# Side-chain swaps in a minibinder against a DUF6922 protein

The target was a DUF6922 domain-containing protein from Cyclobacteriaceae.

Target sequence: MLNKLSNRLFWDVNPQSLDAEKDIAFIIARVVERGTLEEWKLIVAEYGIAKIVRVAKELKSLDIKAANFLAQISDTPITEFKCYNIKQSNPRHWIY

Starting binder: MSPQEIKEIMEEALKERSQEKVAEATWLFYEEIGEYFYRAKKEKSKKEKKRLLEEAEKYIKLLDEGLAKFFQILAEDDAANN

Computed backbone of the complex, before any changes:
């Protein structure tokens, strides 16, 4: 799985040092934020959507567009994502 | 941004097979839906509130269609690779 992910996703680390279980949050964040559909399929096959969402919900730094996508496809309220709660402290509020 | 403009962004994202651009189009729909619901919540006129909610529904419909196509494309890839 990891050897099929693009080097452009992991430009700031040694890809040989990545572990699919220890670095799960880092890998998920990069693929959902910047990956291809092929790379999305790879992490879904490895982790499953449920585990991807459980991990992503705890990430404070996850891009809000990526979090929203995960919320939409898993029928999970976006309010369960920690990155959304941090975003709400910002000036633009269009959530009712 | 109009429902058609965002629909075209989603279609291009799927054509390019970019997860990032799919997420971007999904977010653009979400932003418009939220804005129309927010305006409708504050609106006192029943006629204008209904109009605002009808606008939101246009975006909701296209978002649902875009995500359905996303999963259809992934399912077709699995069938082709089996």
């Amino acid at each position: 799985m990891l050897n099929k992910l693009s080097n452009r996703l992991f430009w700031d680390v040694n890809p040989q040092s990545l572990d699919a279980e220890k670095d799960i949050a880092f890998i998920i964040a990069r693929v959902v934020e910047r990956g291809t559909l092929e790379e999305w399929k790879l992490i879904v096959a490895e982790y499953g959507i449920a585990k991807i969402v459980r991990v992503a919900k705890e990430l404070k730094s996850l891009d809000i567009k990526a979090a929203n996508f995960l919320a939409q496809i898993s029928d999970t309220p976006i309010t369960e994502f920690k990155c959304y709660n941090i975003k709400q402290s910002n000036p633009r509020h269009w959530i009712y | 941004m109009s429902p058609q403009e965002i629909k075209e962004i989603m279609e291009e994202a799927l054509k390019e097979r970019s997860q990032e651009k799919v997420a971007e189009a999904t977010w653009l729909f979400y932003e418009e839906i939220g804005e129309y619901f927010y305006r409708a919540k504050k609106e006192k006129s029943k006629k204008e509130k209904k109009r605002l909610l009808e606008e939101a529904e246009k975006y909701i419909k296209l978002l649902d269609e875009g995500l359905a196509k996303f999963f259809q494309i992934l399912a077709e890839d699995d069938a082709a690779n089996n």

Nothing was measured in a lab: all structures and outcomes were computed predictions.

## Design 1: Q19W, E20H, A23M

In the starting binder, the first baseline, Q19 lay against target V32, W40 and F69 and shared a backbone hydrogen bond with G35. Binder E20 grazed target E33 to G35, and A23 met target K65.

Relative to the baseline, these swaps made the predicted interaction neither stronger nor weaker, and they were dropped. W19 added target V31 and L37 but lost the backbone bond, H20 hydrogen-bonded to the target backbone, and M23 reached target V32, A66 and F69. Gains and losses may have cancelled.

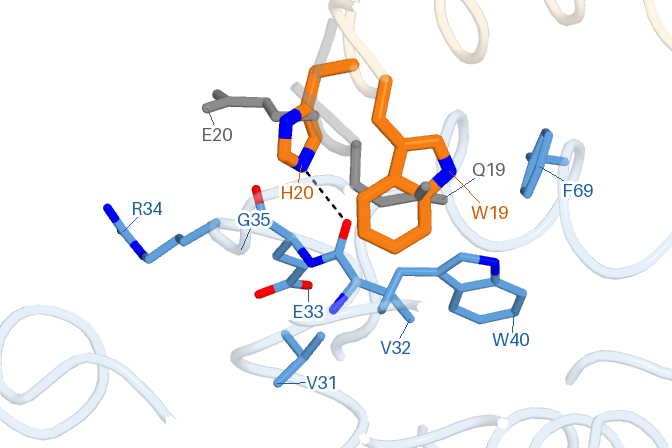
Q19W and E20H, with old side chains gray, new ones orange, and target residues including V32, E33 and W40 blue. These views use one predicted model apiece and draw its polar contacts as dashes; some don't hold up in repeat predictions, and the text doesn't count them.

## Design 2: T26Y, Y38I, D77E

Binder T26 touched target Q72, Y38 skimmed target W94 and Y96, and D77 sat near the like-charged target E38.

With these swaps, recognition of the target was predicted to continue essentially unaltered, so the baseline stayed. Y26 hydrogen-bonded to target N68 and met F69, Q72 and I73, while binder I38 and E77 made no lasting contact. The binder also sat differently, obscuring individual effects.

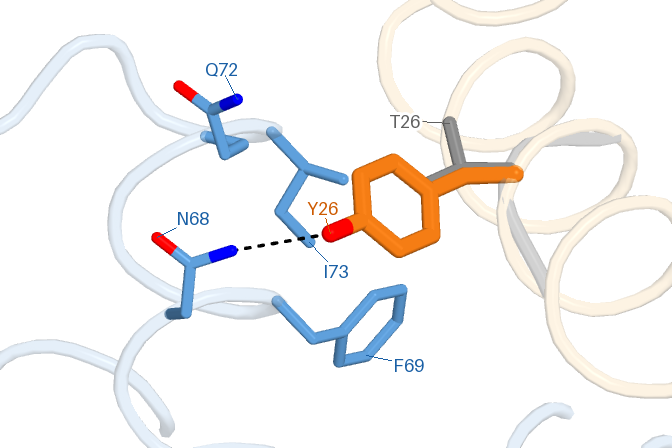
T26Y near target N68, F69, Q72 and I73, with the old binder laid onto the new pose.

## Design 3: Q19A, E20R, Y38V

Binder Q19 rested on the hydrophobic patch of target V32, W40 and F69, while E20 and Y38, on the same binder helix, hardly reached the target.

Were these swaps adopted, the target was expected to be held far more weakly. No reliable bound arrangement emerged. Alanine may have left the patch uncovered, though its effect was not isolated.

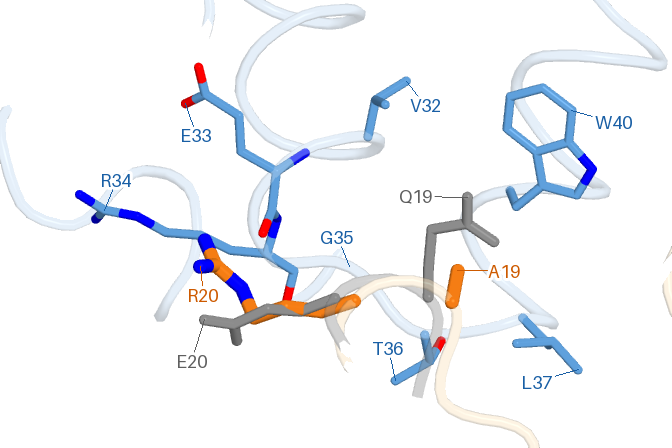
Q19A and E20R laid onto the earlier pose, near target V32 to L37 and W40.

## Design 4: Q19F, E20T, E31F

Binder Q19 and E20 sat beside target G35, and binder E31 brushed target W94.

One would have expected this variant to bind far more weakly than the baseline. It could not be placed with confidence. Bulk at position 19 seemed an incomplete explanation, since tryptophan had been tolerated.

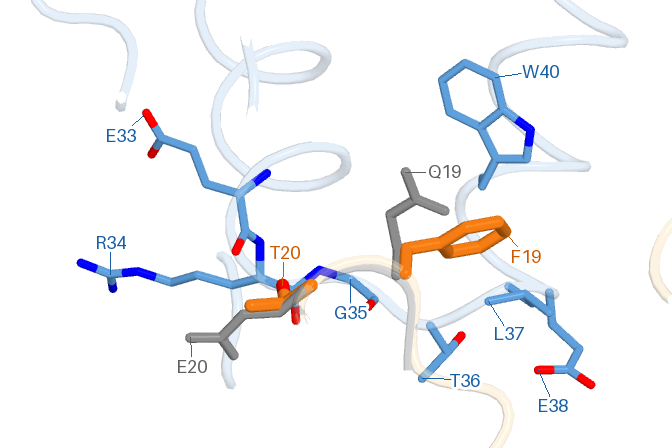
Q19F and E20T laid onto the earlier pose, near target E33 to E38 and W40.

## Design 5: Q19I, V22G, W27H

Binder Q19 and V22 both touched target F69, while W27 spanned target I64, K65, N68 and W94.

Judged by the prediction, this variant might well have bound far less tightly than the baseline. Its position on the target was uncertain. Glycine removes a side chain and favors helices poorly, so V22G was a plausible, unproven cause.

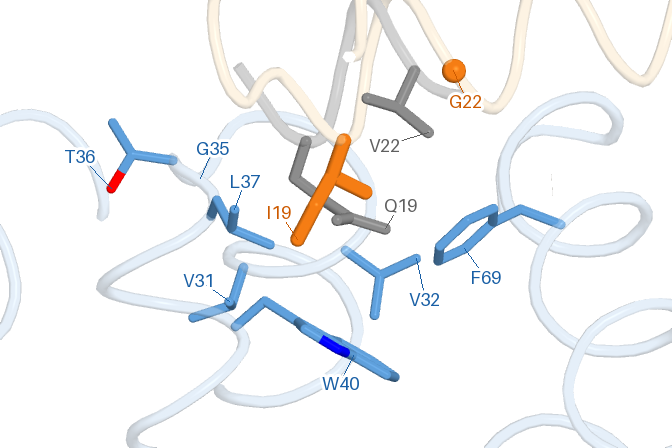
Q19I and V22G with target residues including V32, W40 and F69.

## Design 6: S18H, F71T

S18, in a binder loop, grazed target G35 and L37. F71, on the binder's third helix, leaned on target I73.

Relative to the baseline, the pair made the predicted interaction far weaker, leaving no dependable complex. Small, polar threonine may have given up useful hydrophobic contact, or histidine may have crowded the loop.

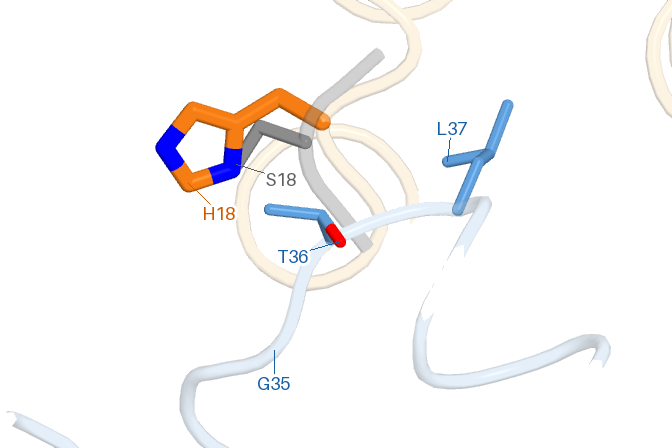
S18H laid onto the earlier pose, beside target G35, T36 and L37.

## Design 7: E20G, W27Y, Y38H

Binder W27 covered target I64, K65, N68 and W94, whereas binder E20 and Y38 made only glancing contacts.

With these swaps, recognition was predicted to improve, and this design became the baseline. Y27 kept those partners except W94, G20 stayed marginal, and H38 had no persistent contact. Binder E24 and D77 now met target K65 and K41, respectively. Removing a negative charge near target E33 may have helped, as may the smaller ring at 27.

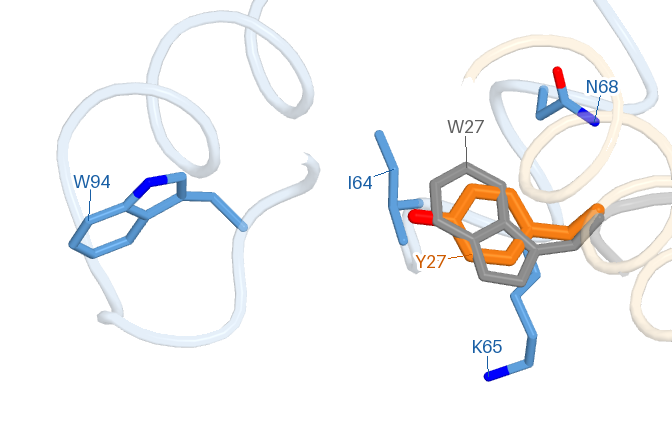
W27Y with target I64, K65, N68 and W94.

## Design 8: G20S, T26V, F70L

Binder G20 skimmed target V32 to G35, T26 touched target F69 and Q72, and F70 nestled against target L37, W40 and F69.

Were these swaps adopted, the target was expected to be held more weakly. S20 stayed peripheral, V26 lost target F69, and L70 lost target W40. Binder L67 and L74 also shed contacts, suggesting looser hydrophobic packing.

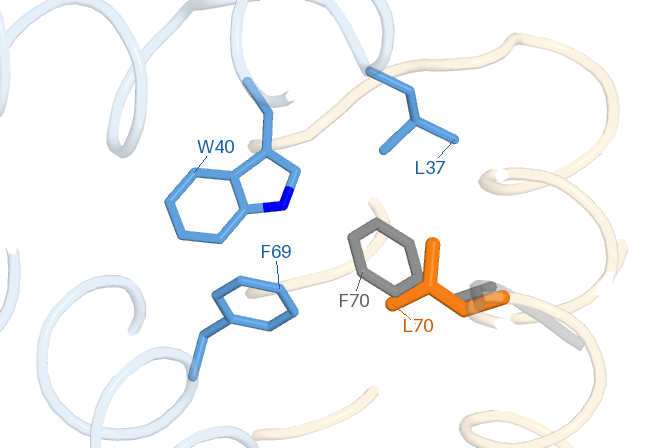
F70L with target L37, W40 and F69.

## Design 9: E31Q, D78N

Binder E31 had no regular partner, while D78 formed a salt bridge with target K41.

One would have expected this variant to bind far more weakly than the baseline. Q31 remained unengaged, and N78 only brushed target K41. Both swaps removed negative charge, possibly reducing attraction to the target's lysines, but the contacts hardly explained so large a drop.

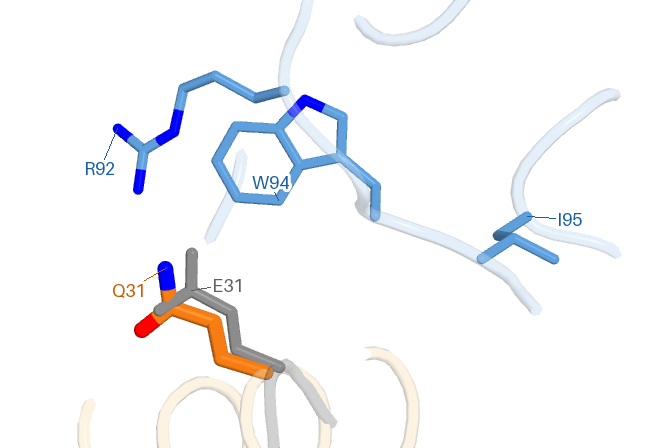
E31Q with target R92, W94 and I95.

## Design 10: L63A, F70V, L74S

On the binder's third helix, L63 grazed target Q72, F70 met target L37, W40 and F69, and L74 met target L37, W40 and K41.

As modelled, this variant might well have bound far less tightly than the baseline. No convincing placement was found. Shrinking all three side chains probably stripped too much hydrophobic surface from the helix.

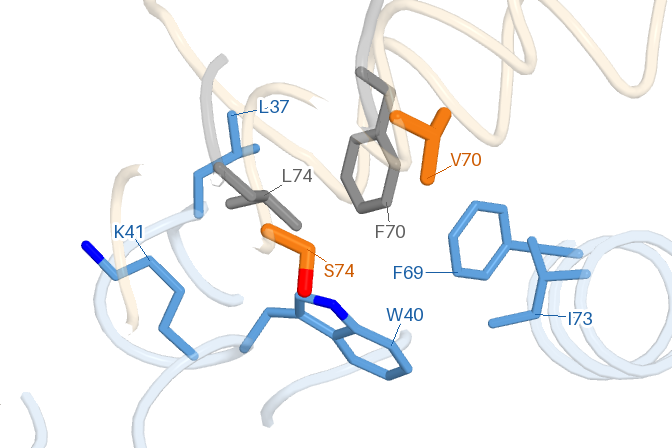
F70V and L74S laid onto the earlier pose, near target L37, W40, K41 and F69.

## Design 11: Q19L, F37K

Binder Q19 lay on target V32, G35, W40 and F69, while binder F37 had no stable contact.

Relative to the baseline, the pair made the predicted interaction stronger, and both swaps were carried forward. L19 covered the hydrophobic patch and kept the backbone bond to target G35, while K37 reached target Y96. Leucine plausibly suited the patch better than polar glutamine, though either swap could have contributed. Binder D78 lost its salt bridge, so that bridge appeared dispensable.

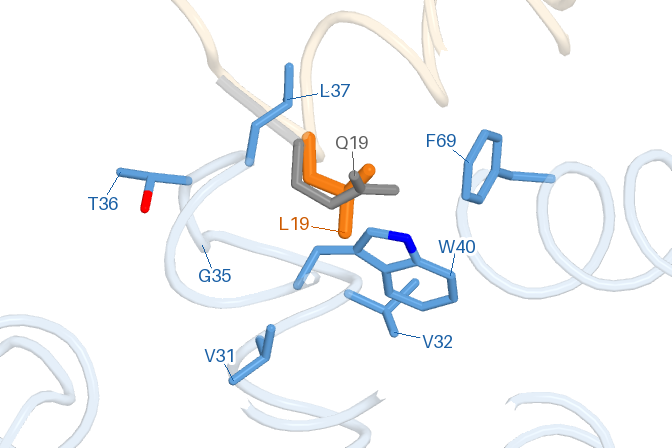
Q19L with target residues including V32, G35, W40 and F69.

## Design 12: L19I, E24D, Y30N

Binder L19 occupied the hydrophobic patch, E24 touched target K65, and Y30 rested on target N68.

With these swaps, recognition was predicted to continue much as before, and the baseline stayed. I19 kept the backbone bond and gained target L37 but lost F69. D24 still met target K65, and N30 hydrogen-bonded to target N68 and Q72. Isoleucine's tolerance here suggested that design 5 had suffered from its accompanying swaps.

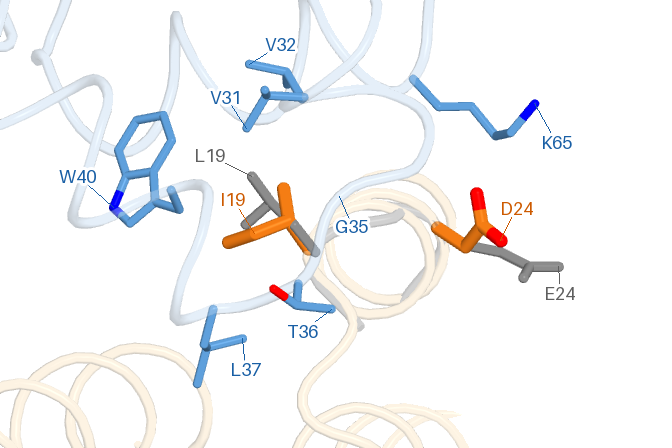
L19I and E24D with target residues including V32, L37, W40 and K65.

## Design 13: L19F, K37L, F70W

Binder L19 and F70 both pressed on target W40 and F69, and K37 touched target Y96.

Were these swaps adopted, the target was expected to be held far more weakly. No trustworthy arrangement emerged. Two enlarged side chains may have overfilled the same patch.

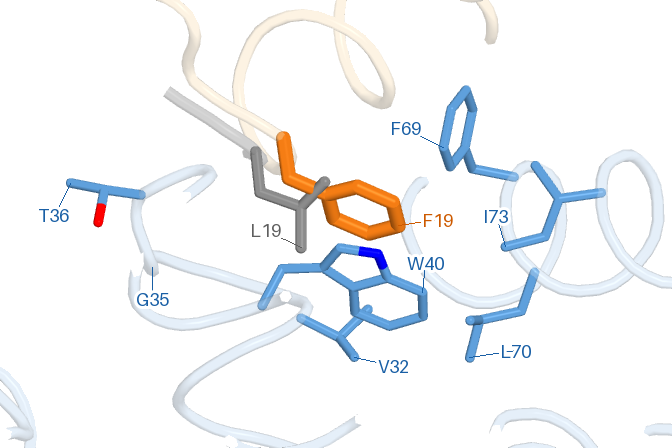
L19F with target residues including V32, W40, F69 and I73.

## Design 14: G34Y, K37I

Binder G34 just reached target W94, and K37 lay against target Y96.

One would have expected this variant to bind about as tightly as the baseline, which was retained. Y34 only grazed target P91 and W94, while I37 settled on W94, perhaps trading one loop contact for an equivalent one.

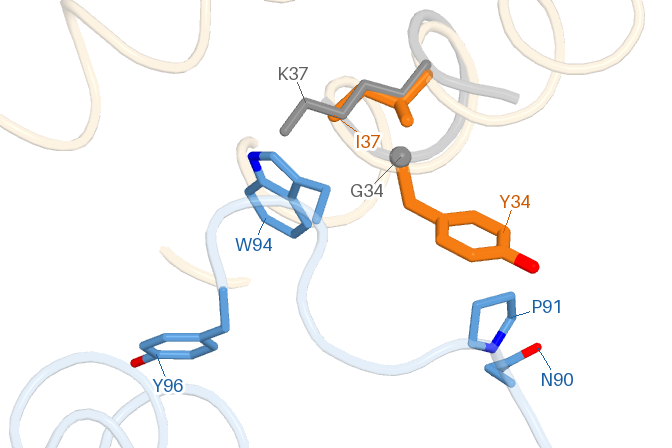
G34Y and K37I with target N90, P91, W94 and Y96.

## Design 15: L63A, L74E

Binder L63 brushed target Q72, and L74 sat against target L37 and K41.

On the prediction alone, this variant might well have bound far less tightly than the baseline. A63 made no lasting contact. E74 hydrogen-bonded to target W40 and kept K41 but lost L37. Placing a charge on this hydrophobic surface probably cost more than the bond repaid, although L63A accompanied both swaps tried at 74 and could share the blame.

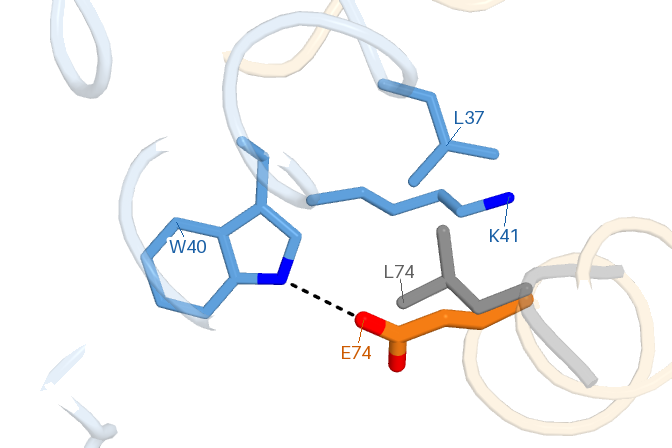
L74E with target L37, W40 and K41.

## Design 16: T26Y, G34W

Binder T26 touched target Q72, and G34 skimmed target W94.

Relative to the baseline, the pair made the predicted interaction far weaker. Y26 met target N68 and F69 and hydrogen-bonded to Q72, while W34 bonded to the backbone of target R92. However, binder Y27, Y30 and F70 lost target I64, N68 and W40, respectively. Tyrosine had been tolerated at each position separately, so two large rings together may have displaced established contacts.

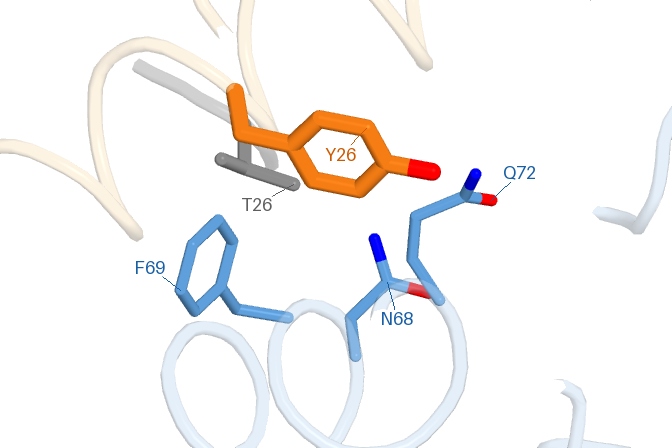
T26Y with target N68, F69 and Q72.

## The final design: Q19L, E20G, W27Y, F37K, Y38H

Design 11 was the best overall, with a confidently modelled interface and far better predicted binding than the start.

Final binder: MSPQEIKEIMEEALKERSLGKVAEATYLFYEEIGEYKHRAKKEKSKKEKKRLLEEAEKYIKLLDEGLAKFFQILAEDDAANN

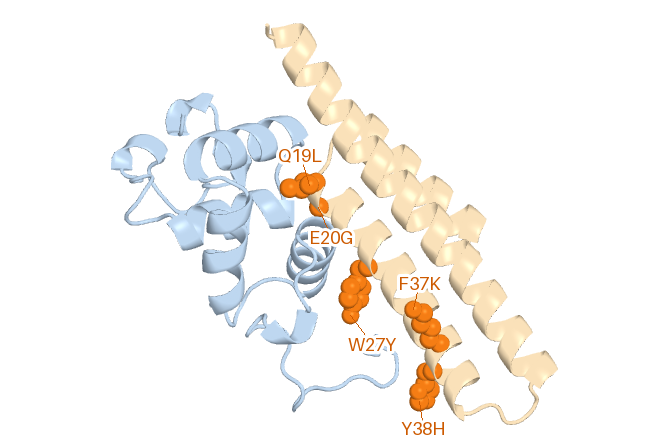
The final complex, with the target pale blue, the binder pale orange and the changed side chains as orange spheres.

## What this target wants from a binder

The predictions favored hydrophobic coverage of target V32, L37, W40, F69 and I73, supplied by binder L19, V22, L67, F70, F71 and L74. Leucine at 19 featured in the best design, with isoleucine and tryptophan tolerated in some combinations. Around this core, binder R17 and L19 made backbone hydrogen bonds, R17 and D77 formed salt bridges with target E38 and K41, and aromatic binder Y27 covered target I64, K65 and N68. Binder positions 20, 37 and 38 accepted varied side chains.

The predictions disfavored designs that shrank the core residues, put polar side chains at 71 or 74, placed phenylalanine at 19, neutralized both 31 and 78, or paired large rings at 26 and 34. Because swaps always came in groups, each preference remained an inference. Overall, preserving the hydrophobic fit appeared to matter more than adding hydrogen bonds.